Designing a nanobody against yeast SLX4

The surface this nanobody covers is formed by helices and neighbouring loops of SLX4 isoform 1 from Saccharomyces cerevisiae, and it mixes aromatic, aliphatic and acidic side chains. Every structure here is a model, and each effect on binding comes from a calculation, with no experiment behind it.

The target sequence: MGSSHHHHHHSQSAASSIASPEKFCEIMMSQSMKELRQSLKTVGLKPMRTKVEIIQSLQTASQILSTANPDNKGEHGGVANFSKIEIFDHLTELIEAFPDFLERIYTFEPIPLNELIEKLFSAEPFVSQIDEMTIREWADVQGICLRNDKK

The starting nanobody: EVQLLESGGGLVQPGGSLRLSCAASGRTISNFNMGWFRQAPGKGREFVATILWSDGSTYYGDSVKGRFTISRDNSKNTAYLQMNSLRAEDTAVYYCAAREYVYRGGELLLPKAYWGQGTQVTVSS

The two are predicted to dock like this:
Amino acid sequence: MGSSHHHHHHSQSAASSIASPEKFCEIMMSQSMKELRQSLKTVGLKPMRTKVEIIQSLQTASQILSTANPDNKGEHGGVANFSKIEIFDHLTELIEAFPDFLERIYTFEPIPLNELIEKLFSAEPFVSQIDEMTIREWADVQGICLRNDKK
Amino acid sequence: EVQLLESGGGLVQPGGSLRLSCAASGRTISNFNMGWFRQAPGKGREFVATILWSDGSTYYGDSVKGRFTISRDNSKNTAYLQMNSLRAEDTAVYYCAAREYVYRGGELLLPKAYWGQGTQVTVSS
């Protein structure tokens, strides 16, 4: 009996991509700084100082994640149209482009966090806006062994 | 879906030996790399040993090299860690890990690793 109202779609349906970039920005600008900061935290992005920076970060992430997985729909309860899970999937896709690095991961070799971040950044500069804790959480989920030190 | 269950931990005197087992269920692990890790209180998780599915090559952390031996028995769906010449610094919770080798469409993929719940090893004088 898994059906709960939390999972029902009263579709607002399908065509929510109707929202233009201007409409997205209008909706986001109407929110408080507290709400926008919570949106960043919820999806795993770094905090920002201004509304404009927060909106740009969320918008850029949304574009990148939509391109990486075009089957995603705007099924979201908050301001962002993606979740931390999509960020994790994207990080996995990024690291899959580096077979030498994957070999180290496959052998459970401990990898310095800074080296992992540099590799991800080389494939996707937006990684600099992903919160470090989110990258650590992703590494835990993937079973990537991290080590500190030797920065 | 794979589930890993460690066993064989316990209390042992310095210089003693223990053999840990990591029994897998749900799927066969013949094409998985297997690993052992440990975590002492207040410390991060430390790499101990790994054994590759492809050719059985083994690799060890510096602190255990020469004292610990990883092995596997695919017919029992189980990996082992033989720990000899135990020292107080080997006291930790020991975790088993497994990762399937996945090559699809000409690309190497990174599937999720599986982790056991851990077994306590205590080496006390």
């Amino acid at each position: 009996m898994g059906s709960s109202h939390h999972h029902h779609h009263h579709s607002q349906s399908a065509a929510s991509s109707i929202a233009s970039p201007e409409k997205f920005c209008e909706i986001m600008m109407s929110q408080s700084m507290k709400e926008l900061r919570q949106s960043l935290k919820t999806v795993g992005l770094k905090p920002m100082r201004t509304k404009v920076e927060i909106i740009q970060s969320l918008q850029t992430a949304s574009q990148i994640l939509s391109t990486a997985n075009p089957d995603n729909k705007g099924e979201h309860g908050g301001v962002a149209n993606f979740s931390k899970i999509e960020i994790f999937d994207h990080l996995t896709e990024l690291i899959e482009a580096f077979p030498d690095f994957l070999e180290r991961i496959y052998t459970f070799e401990p990898i310095p966090l800074n080296e992992l971040i540099e590799k991800l950044f080389s494939a996707e500069p937006f990684v600099s806006q992903i919160d470090e804790m989110t990258i650590r959480e992703w590494a835990d989920v993937q079973g990537i062994c991290l080590r500190n030190d030797k920065k | 879906e794979v589930q890993l269950l460690e066993s064989g931990g316990g209390l042992v005197q310095p210089g003693g030996s223990l053999r840990l087992s990591c029994a897998a269920s749900g799927r066969t692990i013949s094409n998985f790399n297997m690993g052992w890790f440990r975590q002492a209180p207040g410390k991060g998780r430390e790499f101990v040993a790994t054994i590759l599915w492809s050719d059985g090559s083994t690799y060890y952390g510096d602190s255990v090299k020469g004292r610990f031996t990883i092995s596997r028995d695919n017919s029992k769906n189980t990996a082992y860690l033989q720990m000899n010449s135990l020292r107080a610094e080997d006291t930790a919770v020991y975790y088993c890990a497994a990762r399937e080798y996945v090559y699809r469409g000409g690309e190497l993929l990174l599937p999720k690793a599986y982790w056991g719940q851990g077994t306590q090893v205590t080496v006390s004088s």

Residues are numbered sequentially along each chain, not by an antibody scheme. At the start, the binder's CDR3 loop lies across the target's Glu96, Leu102, Ile105 and Tyr106. The binder's Phe37, Phe47 and Ala97 meet the target's Phe108, and its Arg45 forms a salt bridge with the target's Asp140. Every mutation is made in the binder and judged against the working design, the best one so far.

What happens if valine 102 goes to threonine and leucine 109 to threonine, both in CDR3? The pair is predicted to improve binding and enters the working design. Thr109 keeps its backbone hydrogen bond to the target's Tyr106 but gives up leucine's contact with the target's Glu96. Thr102 loses valine's backbone bond and only grazes Tyr106. Meanwhile, the binder's Tyr101 gains contact with the target's Glu103. These shifts do not clearly explain the gain, and neither mutation can take the credit alone.

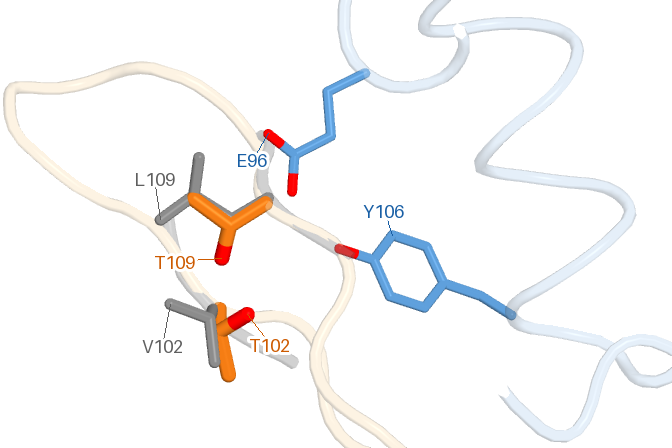
Leucine 109 to threonine and valine 102 to threonine near the target's Glu96 and Tyr106, with old side chains gray, new ones orange and target residues blue. Each close-up shows one of several predicted models, with close polar atoms joined by dashes; the text goes by what most predictions agree on, which may be fewer bonds.

And leucine 110 to tyrosine, in the same loop? This design ranks far worse. Leucine rests against the target's Glu96, Leu102 and Ile105, with a backbone hydrogen bond to Glu96, while the tyrosine variant cannot be placed reliably. A rigid ring with a polar tip probably fits this largely hydrophobic spot poorly.

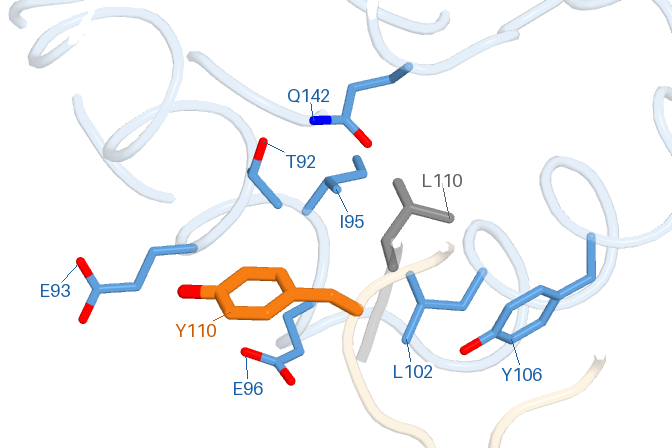
Leucine 110 to tyrosine among the target's Ile95, Glu96 and Leu102.

How does arginine 99 to asparagine fare, near the start of CDR3? It ranks better and is carried forward. Arginine stretches past the target's Ile105, Tyr106 and Phe108 to bond with the backbone of Gln142. Asparagine stays beside Tyr106 and Phe108 and bonds to the Tyr106 backbone. The binder's Leu110 also gains the target's Thr92 and Ile95, suggesting that a shorter residue lets the loop settle closer.

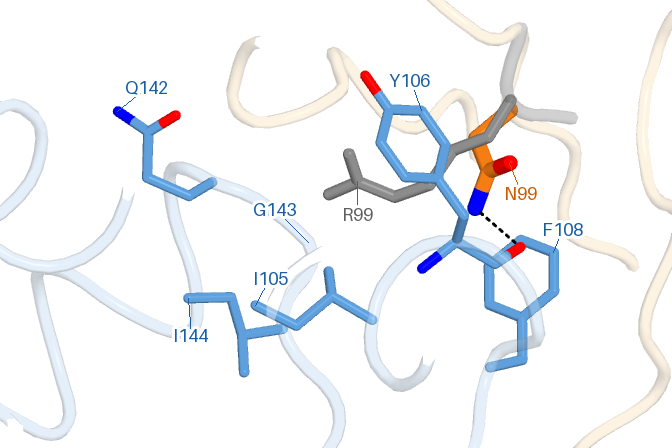
Arginine 99 to asparagine beside the target's Tyr106, Phe108 and Gln142.

What about asparagine 99 to aspartate? Predicted binding is about the same, and asparagine stays. Aspartate has a similar shape but cannot donate a hydrogen bond from its side chain. It loses the bond and contact with the target's Tyr106 while still touching Phe108, so compact size may matter more than that bond.

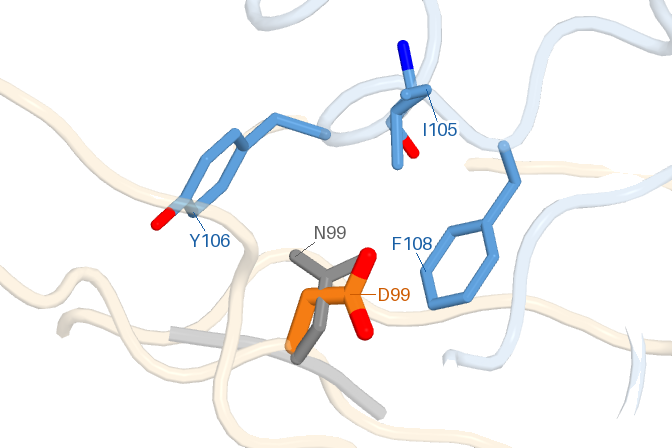
Asparagine 99 to aspartate near the target's Tyr106 and Phe108.

Suppose we combine asparagine 99 to arginine with tyrosine 101 to proline? Together they are predicted to impair binding greatly. Arginine trades the bond to the target's Tyr106 backbone for bonds to the backbone of Gln142 and Gly143. Proline still touches Tyr106 but loses tyrosine's hydrogen bond to the target's Glu103, and the binder's Thr102 and Leu108 lose their hold on Tyr106. The loop may be distorted, though the two effects cannot be separated here.

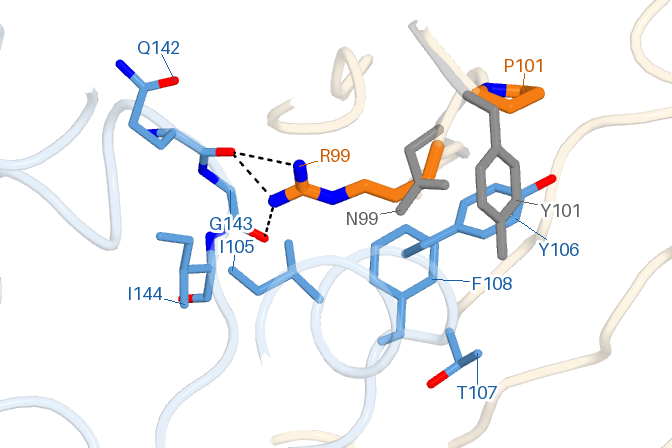
Asparagine 99 to arginine and tyrosine 101 to proline around the target's Tyr106, Gln142 and Gly143.

What does CDR1 make of asparagine 33 to arginine? The design ranks much worse. Asparagine hydrogen bonds to the backbone of the target's Tyr106, whereas arginine yields no trustworthy model of the complex. The long, charged side chain probably overshoots such a close partner.

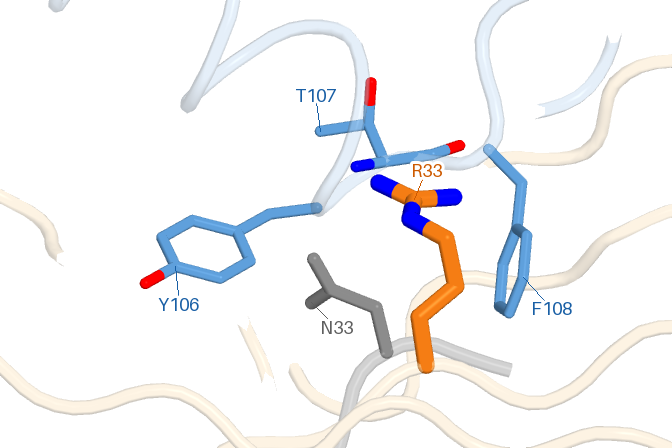
Asparagine 33 to arginine by the target's Tyr106, Thr107 and Phe108.

How about methionine 34 to isoleucine in CDR1, with proline 111 to tryptophan in CDR3? Predicted binding is severely impaired. Met34 only brushes the target's Phe108, while Pro111 sits against the target's Ile105 and Tyr106. The variant's placement is uncertain. Tryptophan may crowd that site or undo a bend held by proline, but isoleucine could also contribute.

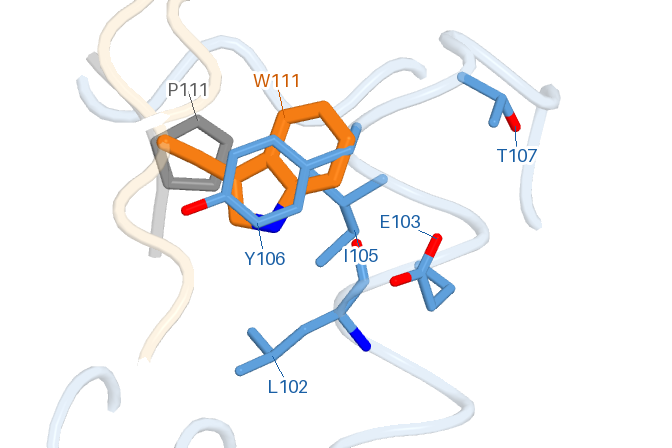
Proline 111 to tryptophan, laid onto the earlier design's pose near the target's Ile105 and Tyr106.

What follows from leucine 108 to isoleucine in CDR3? It ranks worse. Isoleucine keeps leucine's contacts with the target's Leu102 and Tyr106 and even adds the target's Pro99. The contacts do not account for the loss, though branching next to the backbone might strain the loop.

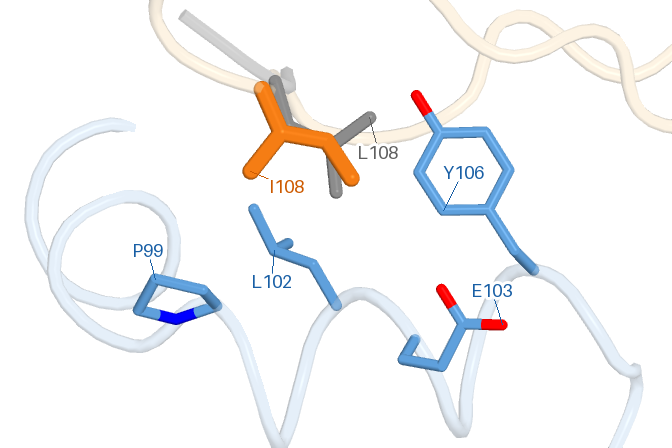
Leucine 108 to isoleucine beside the target's Pro99, Leu102 and Tyr106.

And asparagine 33 to tyrosine? This mutation is predicted to impair binding. The ring lies against the target's Tyr106, Thr107 and Phe108, but the hydrogen bond to the Tyr106 backbone disappears, as does the contact between the binder's Leu52 and the target's Thr107. Taken with the arginine result, this suggests that position 33 suits a short polar group.

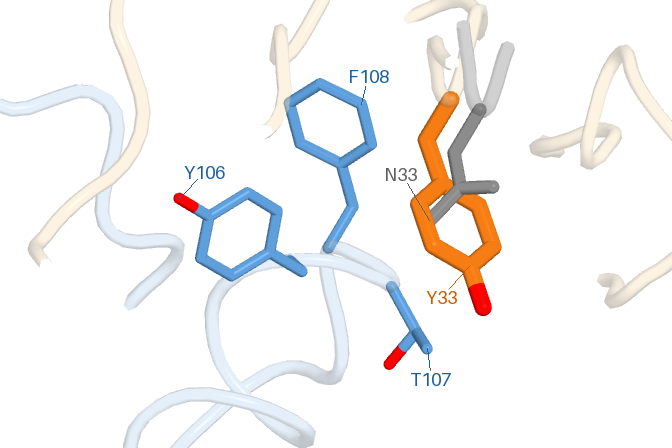
Asparagine 33 to tyrosine against the target's Tyr106, Thr107 and Phe108.

What if asparagine 99 goes to valine and leucine 110 to methionine? The ranking hardly moves, and neither is kept. Valine touches the target's Tyr106 and Phe108 without asparagine's hydrogen bond. Methionine preserves most of leucine's contacts, losing the target's Ile144 and reaching Trp138. A compact residue at 99 and a flexible hydrophobic one at 110 seem acceptable, although opposing effects could be cancelling.

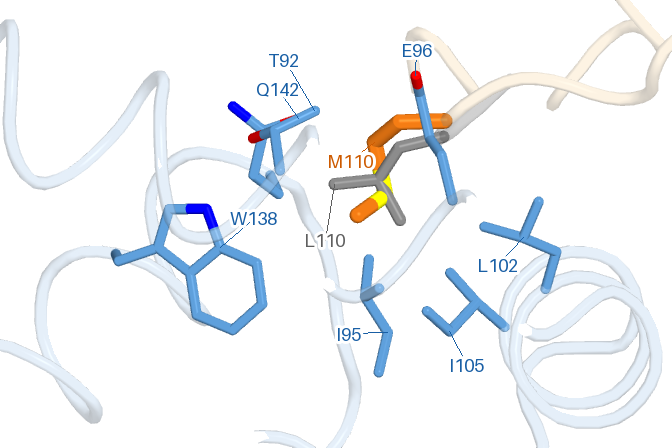
Leucine 110 to methionine among the target's Ile95, Leu102, Ile105 and Trp138.

What comes of alanine 113 to serine, toward the end of CDR3? It is predicted to improve binding and joins the working design. Alanine skims the target's Gln142 and Gly143, and serine skims only Gln142. Elsewhere, the binder's Phe47 and Thr50 gain contact with the target's Phe108, and its Asn99 bonds to the target's Ile105 backbone. Those shifts also appear in a design that ranks worse, so the reason for the gain is unclear.

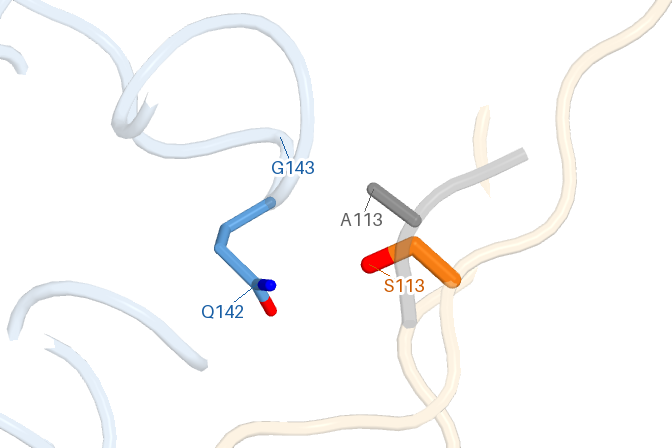
Alanine 113 to serine near the target's Gln142 and Gly143.

What does asparagine 99 to arginine do on its own? It ranks far worse. Arginine keeps a bond to the target's Ile105 backbone but swaps the one to Tyr106 for one to Gly143, while touching Ile105, Tyr106 and Phe108. Since asparagine, aspartate and valine all appear tolerated, arginine's length or positive charge is the likely burden.

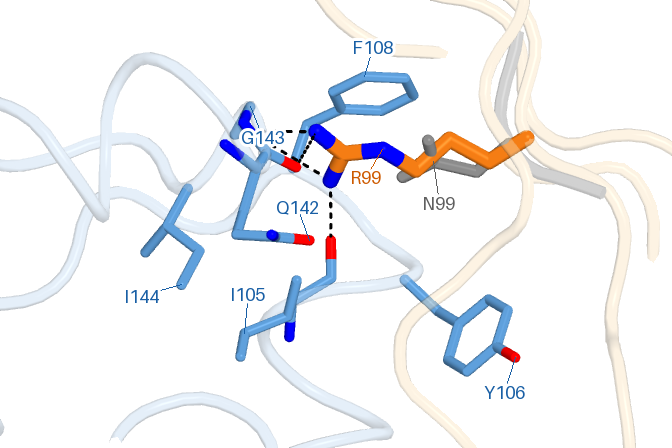
Asparagine 99 to arginine among the target's Ile105, Tyr106, Phe108 and Gly143.

How does leucine 108 to phenylalanine compare? Binding is predicted to be weaker. The ring still meets the target's Tyr106 but loses Leu102. As isoleucine also falls short, this site seems to depend on leucine's particular shape as well as its hydrophobicity.

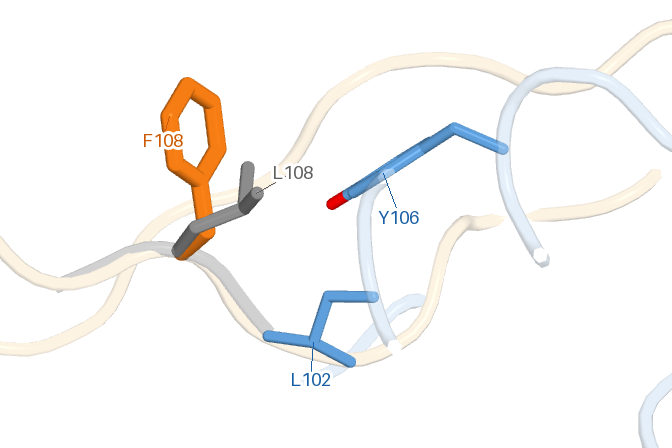
Leucine 108 to phenylalanine beside the target's Leu102 and Tyr106.

What about glycine 35 to asparagine, at the end of CDR1? The ranking drops sharply. Glycine makes only glancing contact with the target's Phe108, and the asparagine variant has no dependable bound position. Lacking a side chain, glycine may leave the space that the target's ring needs.

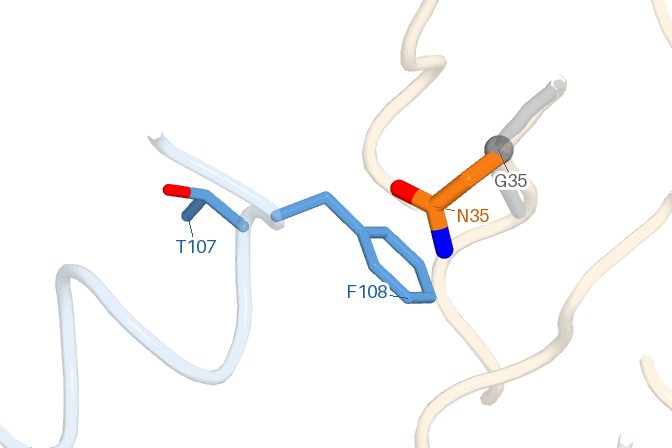
Glycine 35 to asparagine, laid onto the earlier design's pose by the target's Thr107 and Phe108.

Suppose methionine 34 goes to tyrosine and proline 111 to phenylalanine? This pair ranks far worse, with no convincing complex. Pro111 lies close against the target's Ile105 and Tyr106, where a ring may not fit. Met34, which hardly reaches the target's Phe108, usually points into a nanobody's core, so tyrosine could disturb the fold. Either mutation might be responsible.

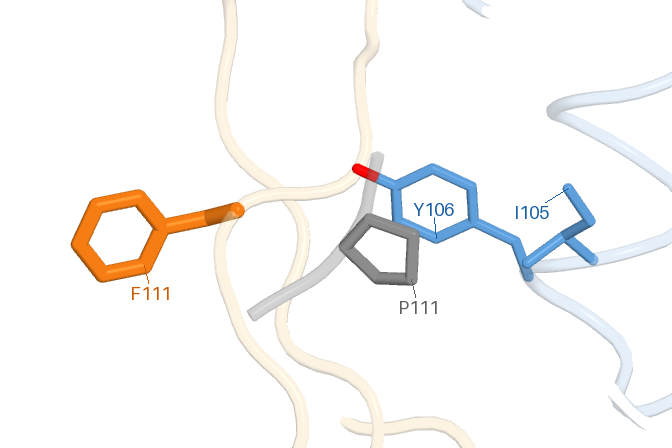
Proline 111 to phenylalanine, laid onto the earlier design's pose beside the target's Ile105 and Tyr106.

And leucine 108 to glycine with leucine 110 to proline? They are predicted to impair binding heavily, and the model cannot settle on a placement. Glycine removes the side chain that meets the target's Leu102 and Tyr106. Proline shortens the one reaching the target's Thr92, Ile95 and Ile105, and lacks the backbone hydrogen that presumably bonds to Glu96. Both losses plausibly matter.

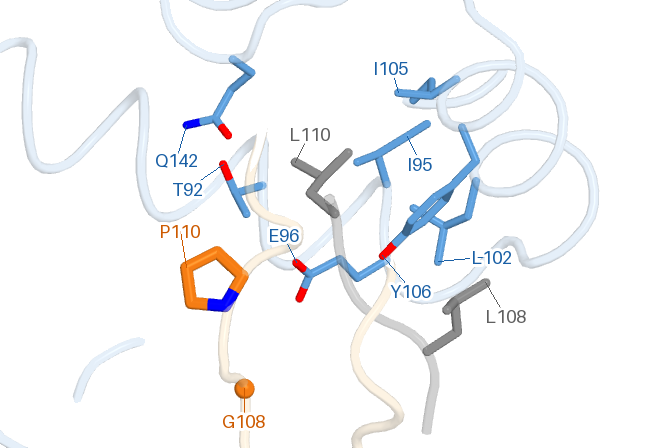
Leucine 110 to proline and leucine 108 to glycine, laid onto the earlier design's pose near the target's Glu96, Leu102 and Tyr106.

The best design overall carries arginine 99 to asparagine, valine 102 to threonine, leucine 109 to threonine and alanine 113 to serine. It ranks far better than the start, and its predicted interface is moderately confident.

Its sequence: EVQLLESGGGLVQPGGSLRLSCAASGRTISNFNMGWFRQAPGKGREFVATILWSDGSTYYGDSVKGRFTISRDNSKNTAYLQMNSLRAEDTAVYYCAANEYTYRGGELTLPKSYWGQGTQVTVSS

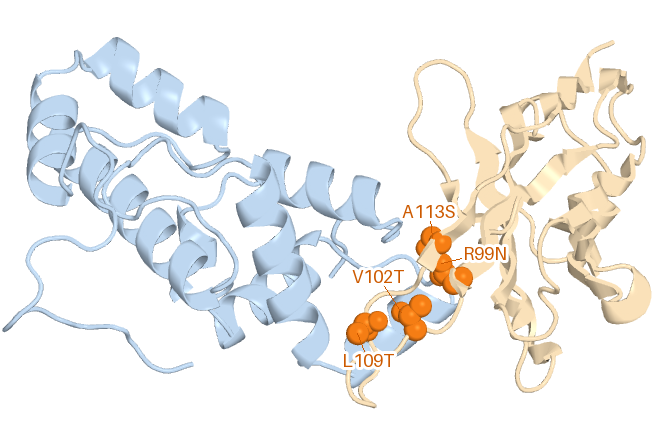
The whole final complex, with the target pale blue, the binder pale orange and side chains that differ from the start as orange spheres.

So what does this target want from a binder? The predictions favor an interface centred on its Tyr106 and Phe108. The binder's Asn33 and Asn99 offer short polar side chains to the backbone around Tyr106, while Thr102 and Thr109 also hydrogen bond to that residue. The binder's Phe37, Phe47, Thr50 and Ala97 surround the target's Phe108, with Gly35 apparently leaving room. Leucines at binder positions 108 and 110 cover the target's helical hydrophobic patch, with Pro111 alongside and Ser113 at the rim. The binder's Arg45 and Arg104 pair with the target's Asp140 and Glu96, though neither arginine is tested by mutation.

The predictions argue against arginine at binder position 99, bulky residues at 33, an added side chain at 35, and aromatic rings at 108 or 110. Changing 34 and 111 together also fares badly. On this surface they favor compact side chains that fit over larger ones that merely touch more of the target.